Scientist: The surface this nanobody covers is a patch of helix, strand and loop on an AMP-binding enzyme C-terminal domain-containing protein from Eubacteriales, possibly a single domain of it.

The target sequence is MSIDSTEIHSEVRELEEIISLIQGVSDVVVISVHQSSGDSLLRAFVETEENNGLNAQSIINYCLRKSTRKCAPVSVTFGKIPRTPSGKVARQVLLEQFAVS

The starting nanobody is QVQLVESGGGLVQAGGSLRLSCAASGYISSIKYTGWYRQAPGKERELVAGIESSSGSTYYADSVKGRFTISRDNAKNTVYLQMNSLKPEDTAVYYCAAIALRRLLKAYWGQGTQVTVSS

Modelled complex:
Amino acid sequence: MSIDSTEIHSEVRELEEIISLIQGVSDVVVISVHQSSGDSLLRAFVETEENNGLNAQSIINYCLRKSTRKCAPVSVTFGKIPRTPSGKVARQVLLEQFAVS
Amino acid sequence: QVQLVESGGGLVQAGGSLRLSCAASGYISSIKYTGWYRQAPGKERELVAGIESSSGSTYYADSVKGRFTISRDNAKNTVYLQMNSLKPEDTAVYYCAAIALRRLLKAYWGQGTQVTVSS
Repeated sequence: MSIDSTEIHSEVRELEEIISLIQGVSDVVVISVHQSSGDSLLRAFVETEENNGLNAQSIINYCLRKSTRKCAPVSVTFGKIPRTPSGKVARQVLLEQFAVS
Repeated sequence: QVQLVESGGGLVQAGGSLRLSCAASGYISSIKYTGWYRQAPGKERELVAGIESSSGSTYYADSVKGRFTISRDNAKNTVYLQMNSLKPEDTAVYYCAAIALRRLLKAYWGQGTQVTVSS
């Protein structure tokens, strides 16, 4: 399977930027997650402030409305985003957290 | 690609009815959800009613429950919004939208059709 990384990076950056500006969002990462079926889906992981009233569907709807390509991640999962001391996403830890559940 | 063609808007007196139609063409097998949104002057676009492609499950905004009915004709790839007991506050541009799933969710929008409810 060939992957067009240029389009994926552009979509990821725009979605991360849009979601990061939502009131109550303190951190966000959007990644391509490989399915057991062989497909890859774009999923968002979002860290929020307490009692902000945000839910996954409202964030998805916002992305569908605001993004230039009218697109959104397939899912939004709330939780703490693990990062290395340099600030980069600890992708292995994130994927393990997601896969364990 | 998916194209959506809307029809059925117009001017109607309060208490009246209109039926909106949204015909879909193109790569329709990827469509997971079709819905109607509306945008009144000075307000954000809001979801009014929707229908899931696989289950046929429907959703209605509280403001329209009991008055609006969404339905689907799979043979014609058309989704309908029957609007009864119309009120002036229902005045808006109504948009048909389809949500497709490939690698991510993507929205396809119709051009919009004006619904005006006079008192």

How do they meet?

Colleague: All structures and binding effects here are computed, and none is measured. Numbering runs sequentially along each chain, without an antibody scheme. The binder leads with CDR3. Its Arg103 forms a salt bridge with the target's helical Glu11, leans on Ile8 and makes a backbone hydrogen bond with Leu42 in a strand. Binder Leu101, Leu104, Leu105 and Ala107 lie along the target loop from Lys70 to Val74. Each trial is compared with the incumbent, the best design so far.

Scientist: Tell me whether L105S affects how the binder binds.

Colleague: It seems to: predicted binding weakens sharply. Binder Leu105 rests against the target's Ala72, Pro73 and Val74, with a backbone hydrogen bond to Ala72. The serine variant has no reliable pose. A small polar side chain probably leaves that nonpolar surface uncovered.

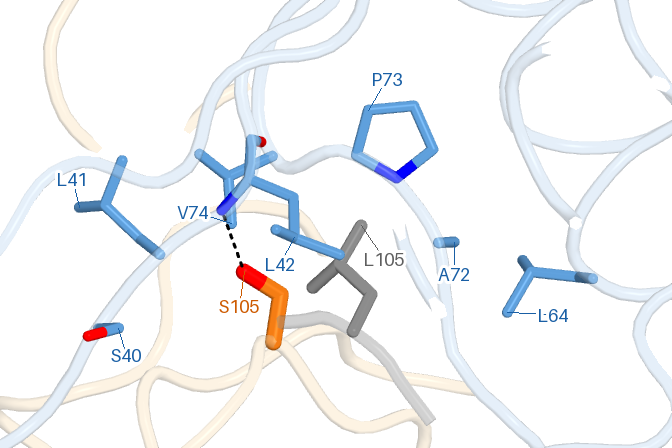
L105S beside target Ala72, Pro73 and Val74, with the old side chain gray, the new one orange and target residues blue. In every panel, a dashed line is a polar contact in that particular model; some don't hold up in repeat predictions, and the text doesn't count them.

Scientist: Does I99P make it bind better?

Colleague: No, it is predicted to bind far worse. Binder Ile99 only grazes the target's Leu64, so lost contact explains little. The variant cannot be placed with confidence, and proline may distort the base of CDR3.

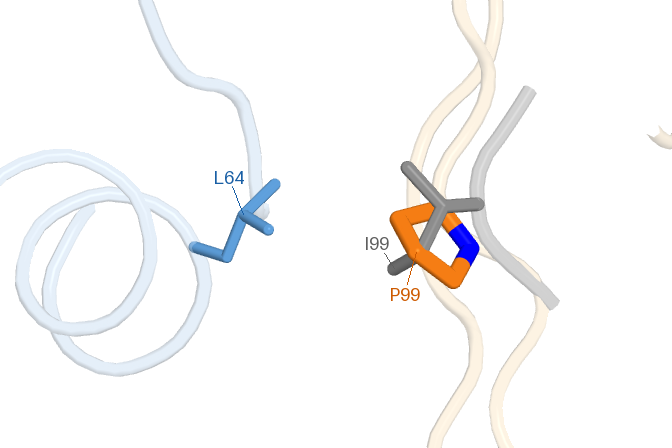
I99P laid onto the earlier pose, near target Leu64.

Scientist: If L101F went in, would the complex be more or less stable?

Colleague: Much less stable, by prediction. Binder Leu101 sits against the target's Val74, and with phenylalanine the pose becomes uncertain. Both are hydrophobic, so I suspect the ring's size or shape.

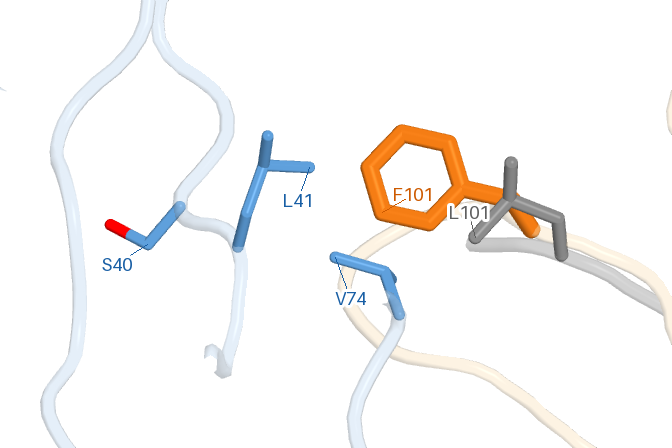
L101F with target Ser40, Leu41 and Val74.

Scientist: Tell me whether L104F changes binding.

Colleague: It appears to: modelled binding weakens. Binder Leu104 nestles among the target's Glu11, Leu42 and Cys71, where helix, strand and loop meet. No dependable pose emerges for phenylalanine, whose rigid ring may suit that recess less well.

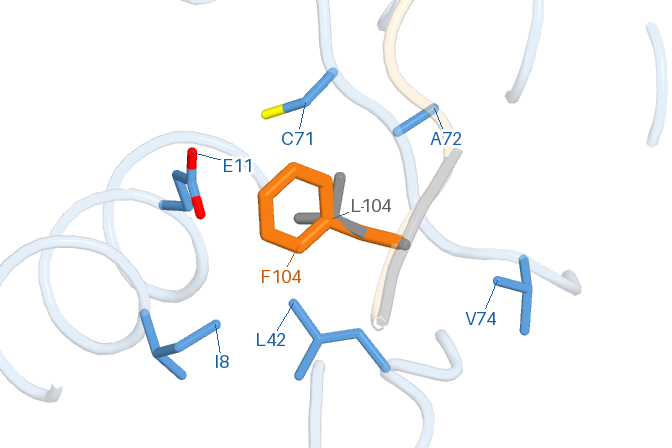
L104F among target Glu11, Leu42 and Cys71.

Scientist: Does L105F improve binding?

Colleague: No, predicted binding falls, though less than with serine. The pose is too uncertain to say what replaces the leucine's contacts with target Ala72, Pro73 and Val74. Keeping a hydrophobic side chain may soften the loss.

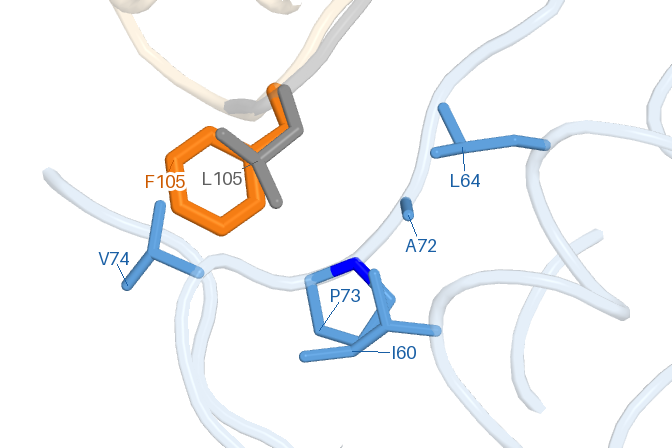
L105F near target Ile60, Leu64, Ala72 and Val74.

Scientist: With I99F, is the complex more or less stable?

Colleague: Far less stable in the prediction. The isoleucine's light touch on target Leu64 gives way to an unsettled pose. As with proline, the trouble may lie in how the binder's own loop is held.

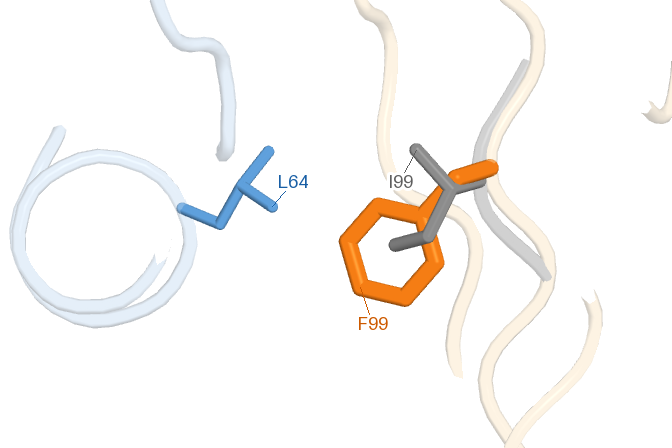
I99F superimposed on the earlier pose, beside target Leu64.

Scientist: Tell me whether R102T has an effect.

Colleague: It seems to: predicted binding improves greatly, and this becomes the incumbent. Arginine and threonine both only brush the target's Leu41. Elsewhere, binder Ile99 now settles against target Leu64, while binder Leu104 loses its contact with Glu11. These shifts hardly explain so large a gain. Perhaps a short, branched, uncharged residue steadies the loop.

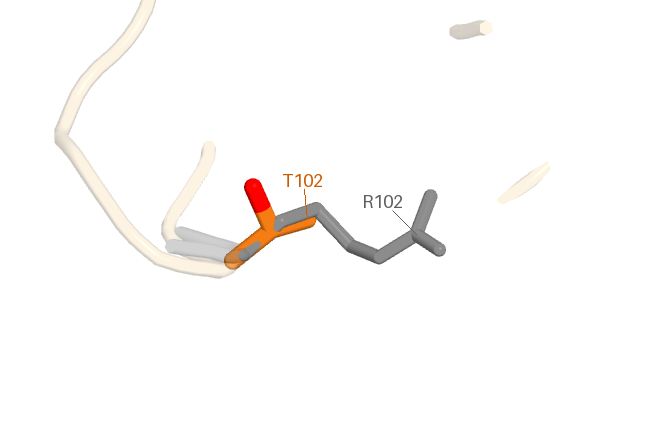
R102T, with no target residue close enough to be drawn.

Scientist: Do I28T and K106R together make it bind better?

Colleague: Yes, predicted binding goes up, and both edits join the incumbent. Binder position 28, in CDR1, has no lasting target contact either way. Binder Lys106 only skims the target's Leu64, Arg69, Lys70 and Cys71, whereas arginine hydrogen-bonds to the backbone of Arg69. Its broad guanidinium group suits that job, but the trial cannot apportion credit between the edits.

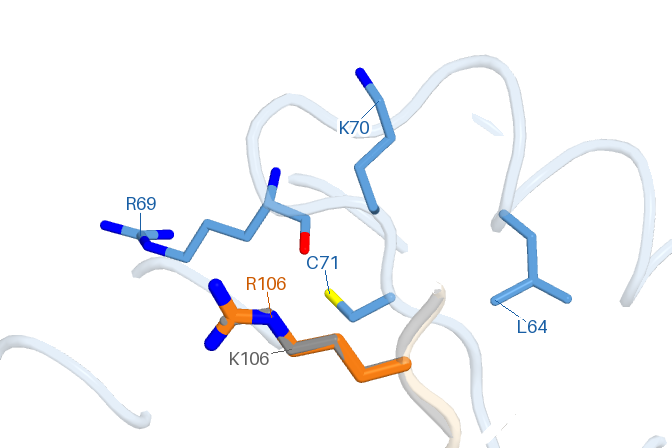
K106R beside target Leu64, Arg69, Lys70 and Cys71.

Scientist: Would I99W leave the complex more or less stable?

Colleague: Much less stable, as modelled. Binder Ile99 now lies against target Leu64, and tryptophan yields no trustworthy pose. Together with proline and phenylalanine, that suggests a position particular about shape, where extra bulk does not help.

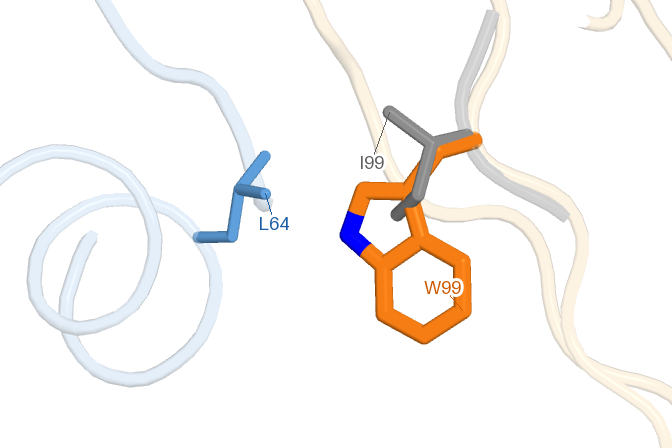
I99W laid onto the earlier pose, near target Leu64.

Scientist: Tell me whether T102E with L105S affects binding.

Colleague: It seems to: predicted binding drops steeply. Binder Thr102 just reaches target Leu41, Leu105 covers Ala72 and Val74, and the variant has no clear placement. L105S was very costly alone, so this says little about the glutamate.

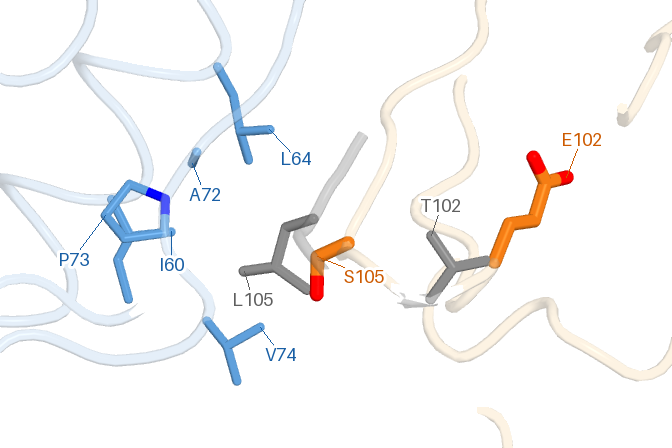
T102E and L105S on the earlier pose, with target Ala72, Pro73 and Val74.

Scientist: Does A107P give better binding?

Colleague: No, it is expected to bind far worse. Binder Ala107 makes a backbone hydrogen bond with target Lys70, and the proline variant finds no convincing pose. Proline lacks an amide hydrogen and restricts the backbone, either of which could disrupt that pairing.

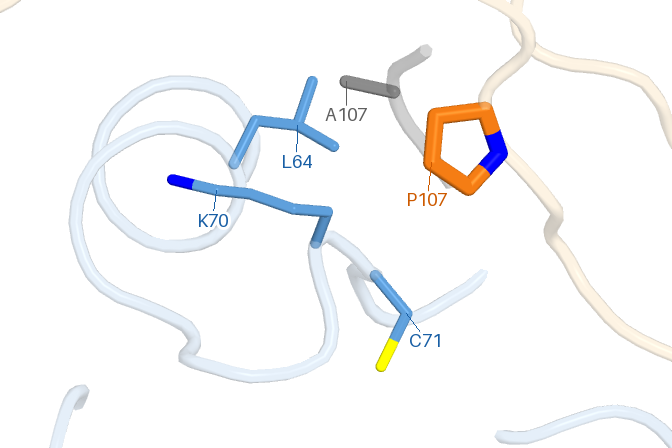
A107P near target Leu64, Lys70 and Cys71.

Scientist: If L105S and R106Y went in together, how would stability change?

Colleague: The complex is predicted to be much less stable. The edits remove the leucine covering target Ala72 and Val74 and the arginine bonded to the Arg69 backbone, and the pose is left in doubt. The serine could account for this, so the tyrosine cannot be judged here.

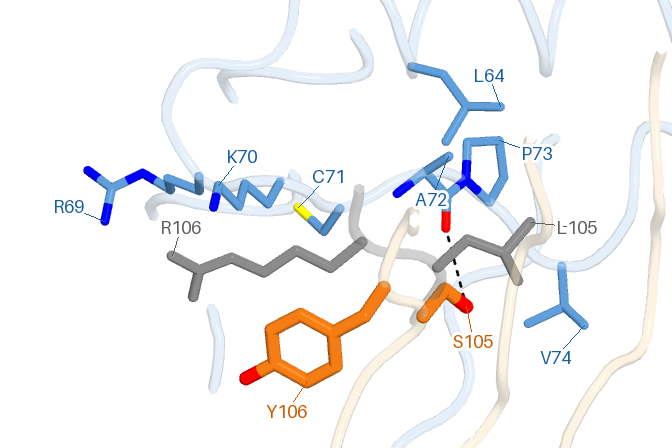
L105S and R106Y along the target loop from Arg69 to Val74.

Scientist: Tell me whether R103Y matters for binding.

Colleague: It appears to: computed binding improves, making this the incumbent. Binder Arg103 has the salt bridge with target Glu11 and the backbone bond with Leu42. Tyrosine keeps the backbone bond, hydrogen-bonds to Glu11 and lays its ring against Ile3, Ile8 and Leu42. Covering that hydrophobic patch while still giving the acid a partner probably outweighs the lost charge pair. In this design, binder Arg106 also forms a salt bridge with Glu11.

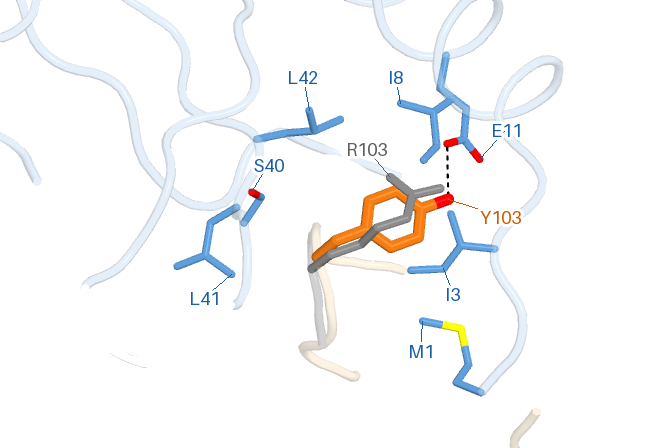
R103Y among target Ile3, Ile8, Glu11 and Leu42.

Scientist: Does R106Y on its own make it bind better?

Colleague: No, predicted binding stays about the same, so the incumbent keeps arginine. Tyrosine gives up the salt bridge with target Glu11 and the bond to the Arg69 backbone, but hydrogen-bonds to Glu11 and rests against it and Cys71. Binder Leu104 gains contact with target Leu15 and Ala72, while binder Tyr103 loses its bond to Glu11. The gains and losses seem to cancel.

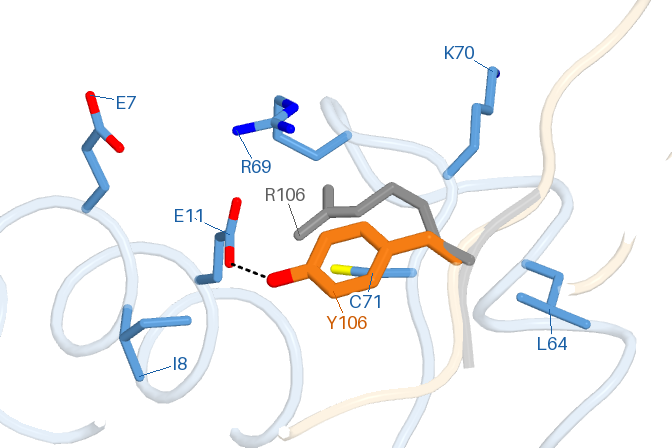
R106Y near target Glu11, Arg69 and Cys71.

Scientist: Would L105K make the complex more or less stable?

Colleague: Far less stable, by prediction. With lysine replacing the leucine over target Ala72 and Val74, no firm pose remains. Despite its long carbon chain, lysine probably brings charge to a surface that favors a nonpolar partner.

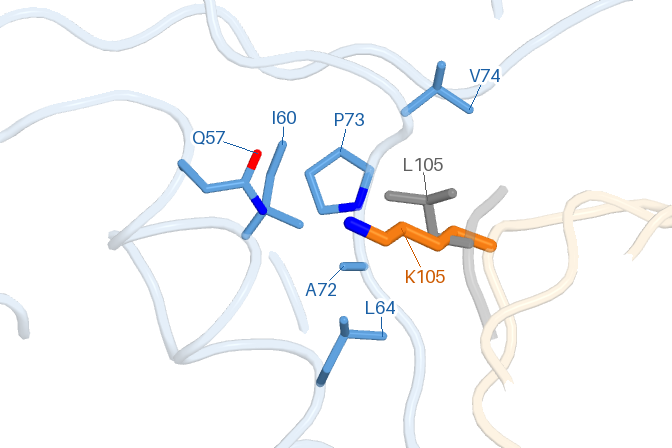
L105K laid onto the earlier pose, near target Ile60, Ala72 and Val74.

Scientist: Tell me whether Y103H with L104R changes binding.

Colleague: It seems to: modelled binding weakens greatly, and the pose is unresolved. Histidine is shorter and more polar than the tyrosine spanning target Ile3, Ile8, Leu42 and Glu11. Arginine puts a charge where leucine meets target Leu42 and Cys71. Either edit could be responsible.

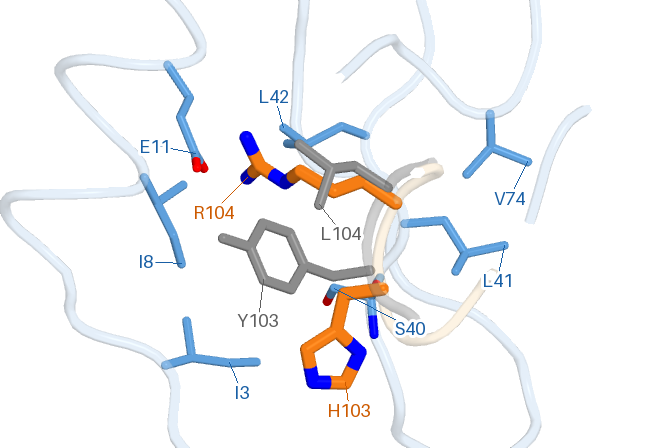
Y103H and L104R on the earlier pose, with target Ile3, Ile8, Glu11 and Leu42.

Scientist: Does L104D with R106Y improve binding?

Colleague: No, predicted binding is far worse, with no credible pose. R106Y alone is roughly neutral, which points to the aspartate. It replaces the leucine against target Leu42 and Cys71 with a charge that is probably costly to bury, especially near the acidic Glu11.

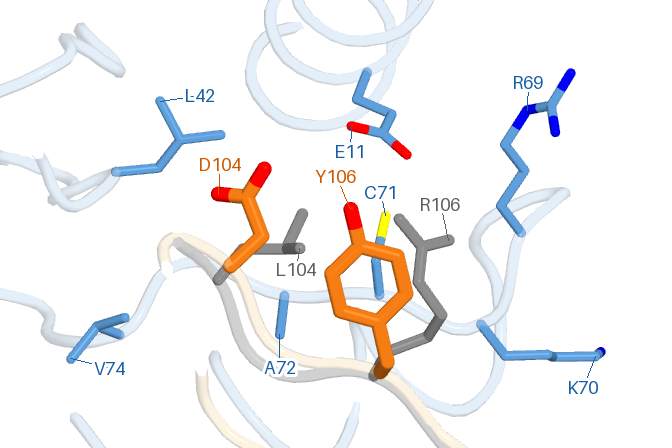
L104D and R106Y on the earlier pose, with target Glu11, Leu42, Arg69 and Cys71.

Scientist: With Y27M and Y103N, is the complex more or less stable?

Colleague: Much less stable, as computed. Binder Tyr27 in CDR1 touches the target's Met1, and methionine makes no steady contact. Binder Asn103 keeps the backbone bond with Leu42 but loses the ring's contacts with Ile3, Ile8 and Leu42 and the bond to Glu11. That looks like the larger loss, although the edits are not separated.

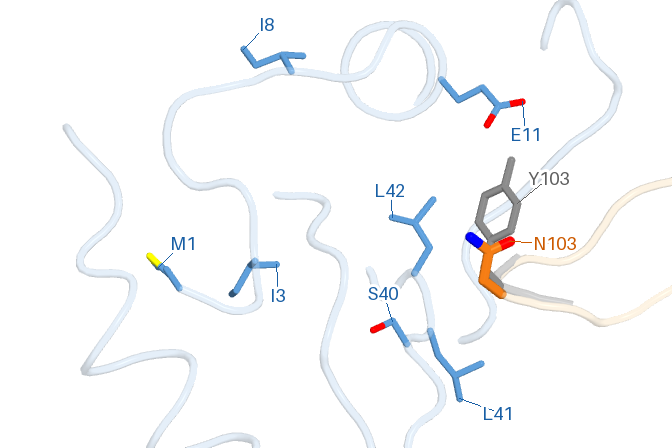
Y103N near target Ile3, Ile8, Glu11 and Leu42.

Scientist: Tell me whether Y27I with L105F affects binding.

Colleague: It appears to: predicted binding weakens. Binder Ile27 loses the contact with target Met1. Binder Phe105 keeps the backbone bond with Ala72 and the contact with Val74, but its side chain meets Ile60 instead of Ala72. Binder Leu104 regains contact with target Glu11, and binder Tyr103 no longer rests on Leu42. The ring apparently fits at the price of shifting its neighbors, though either edit may contribute.

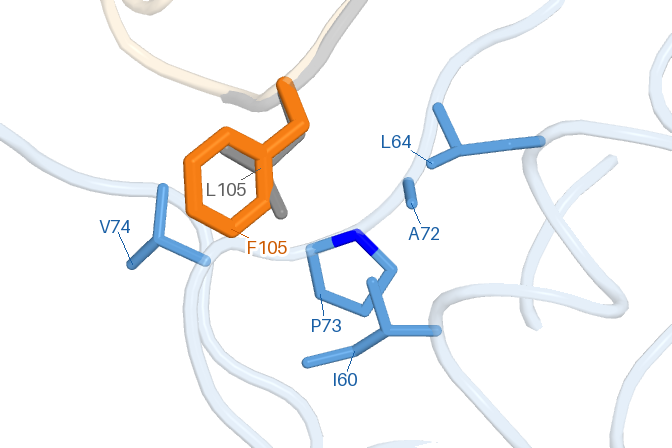
L105F beside target Ile60, Ala72 and Val74.

Scientist: Which design comes out best overall?

Colleague: The one carrying I28T, R102T, K106R and R103Y. It is predicted to bind far better than the start, with a confidently modelled interface.

Its sequence is QVQLVESGGGLVQAGGSLRLSCAASGYTSSIKYTGWYRQAPGKERELVAGIESSSGSTYYADSVKGRFTISRDNAKNTVYLQMNSLKPEDTAVYYCAAIALTYLLRAYWGQGTQVTVSS

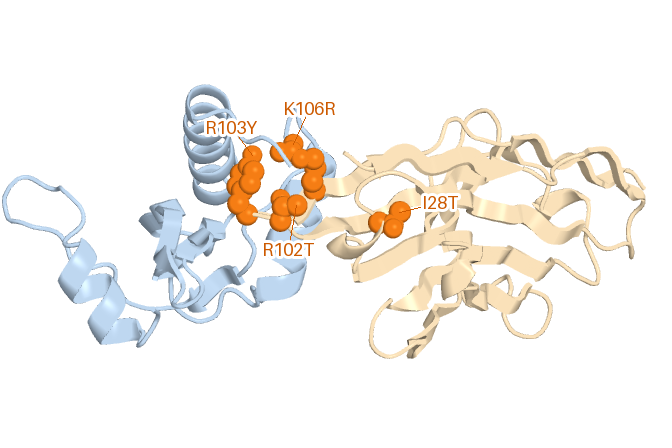
The whole final complex, with the target pale blue, the binder pale orange and side chains that differ from the start as orange spheres.

Scientist: So what does this target want from a binder?

Colleague: The predictions favor a CDR3 that makes backbone hydrogen bonds from positions 103, 105 and 107 to target Leu42, Ala72 and Lys70, with aliphatic side chains around them. That means binder Ile99 against Leu64, Leu101 against Val74, Leu104 against Leu42 and Cys71, and Leu105 over Ala72 and Val74.

At binder position 103 they favor tyrosine, which covers target Ile3, Ile8 and Leu42 while bonding to Glu11. At 106, arginine engages Glu11 and the Arg69 backbone, and tyrosine does about as well. Threonine is much preferred to arginine at 102, despite little contact. Binder Tyr27 reaches target Met1, though its own contribution is not isolated.

The predictions argue against aromatic rings at binder positions 99, 101, 104 and 105, proline at 99 or 107, and polar or charged residues at 105. Judging from paired edits, charge at 104 and smaller polar residues at 103 are probably also best avoided.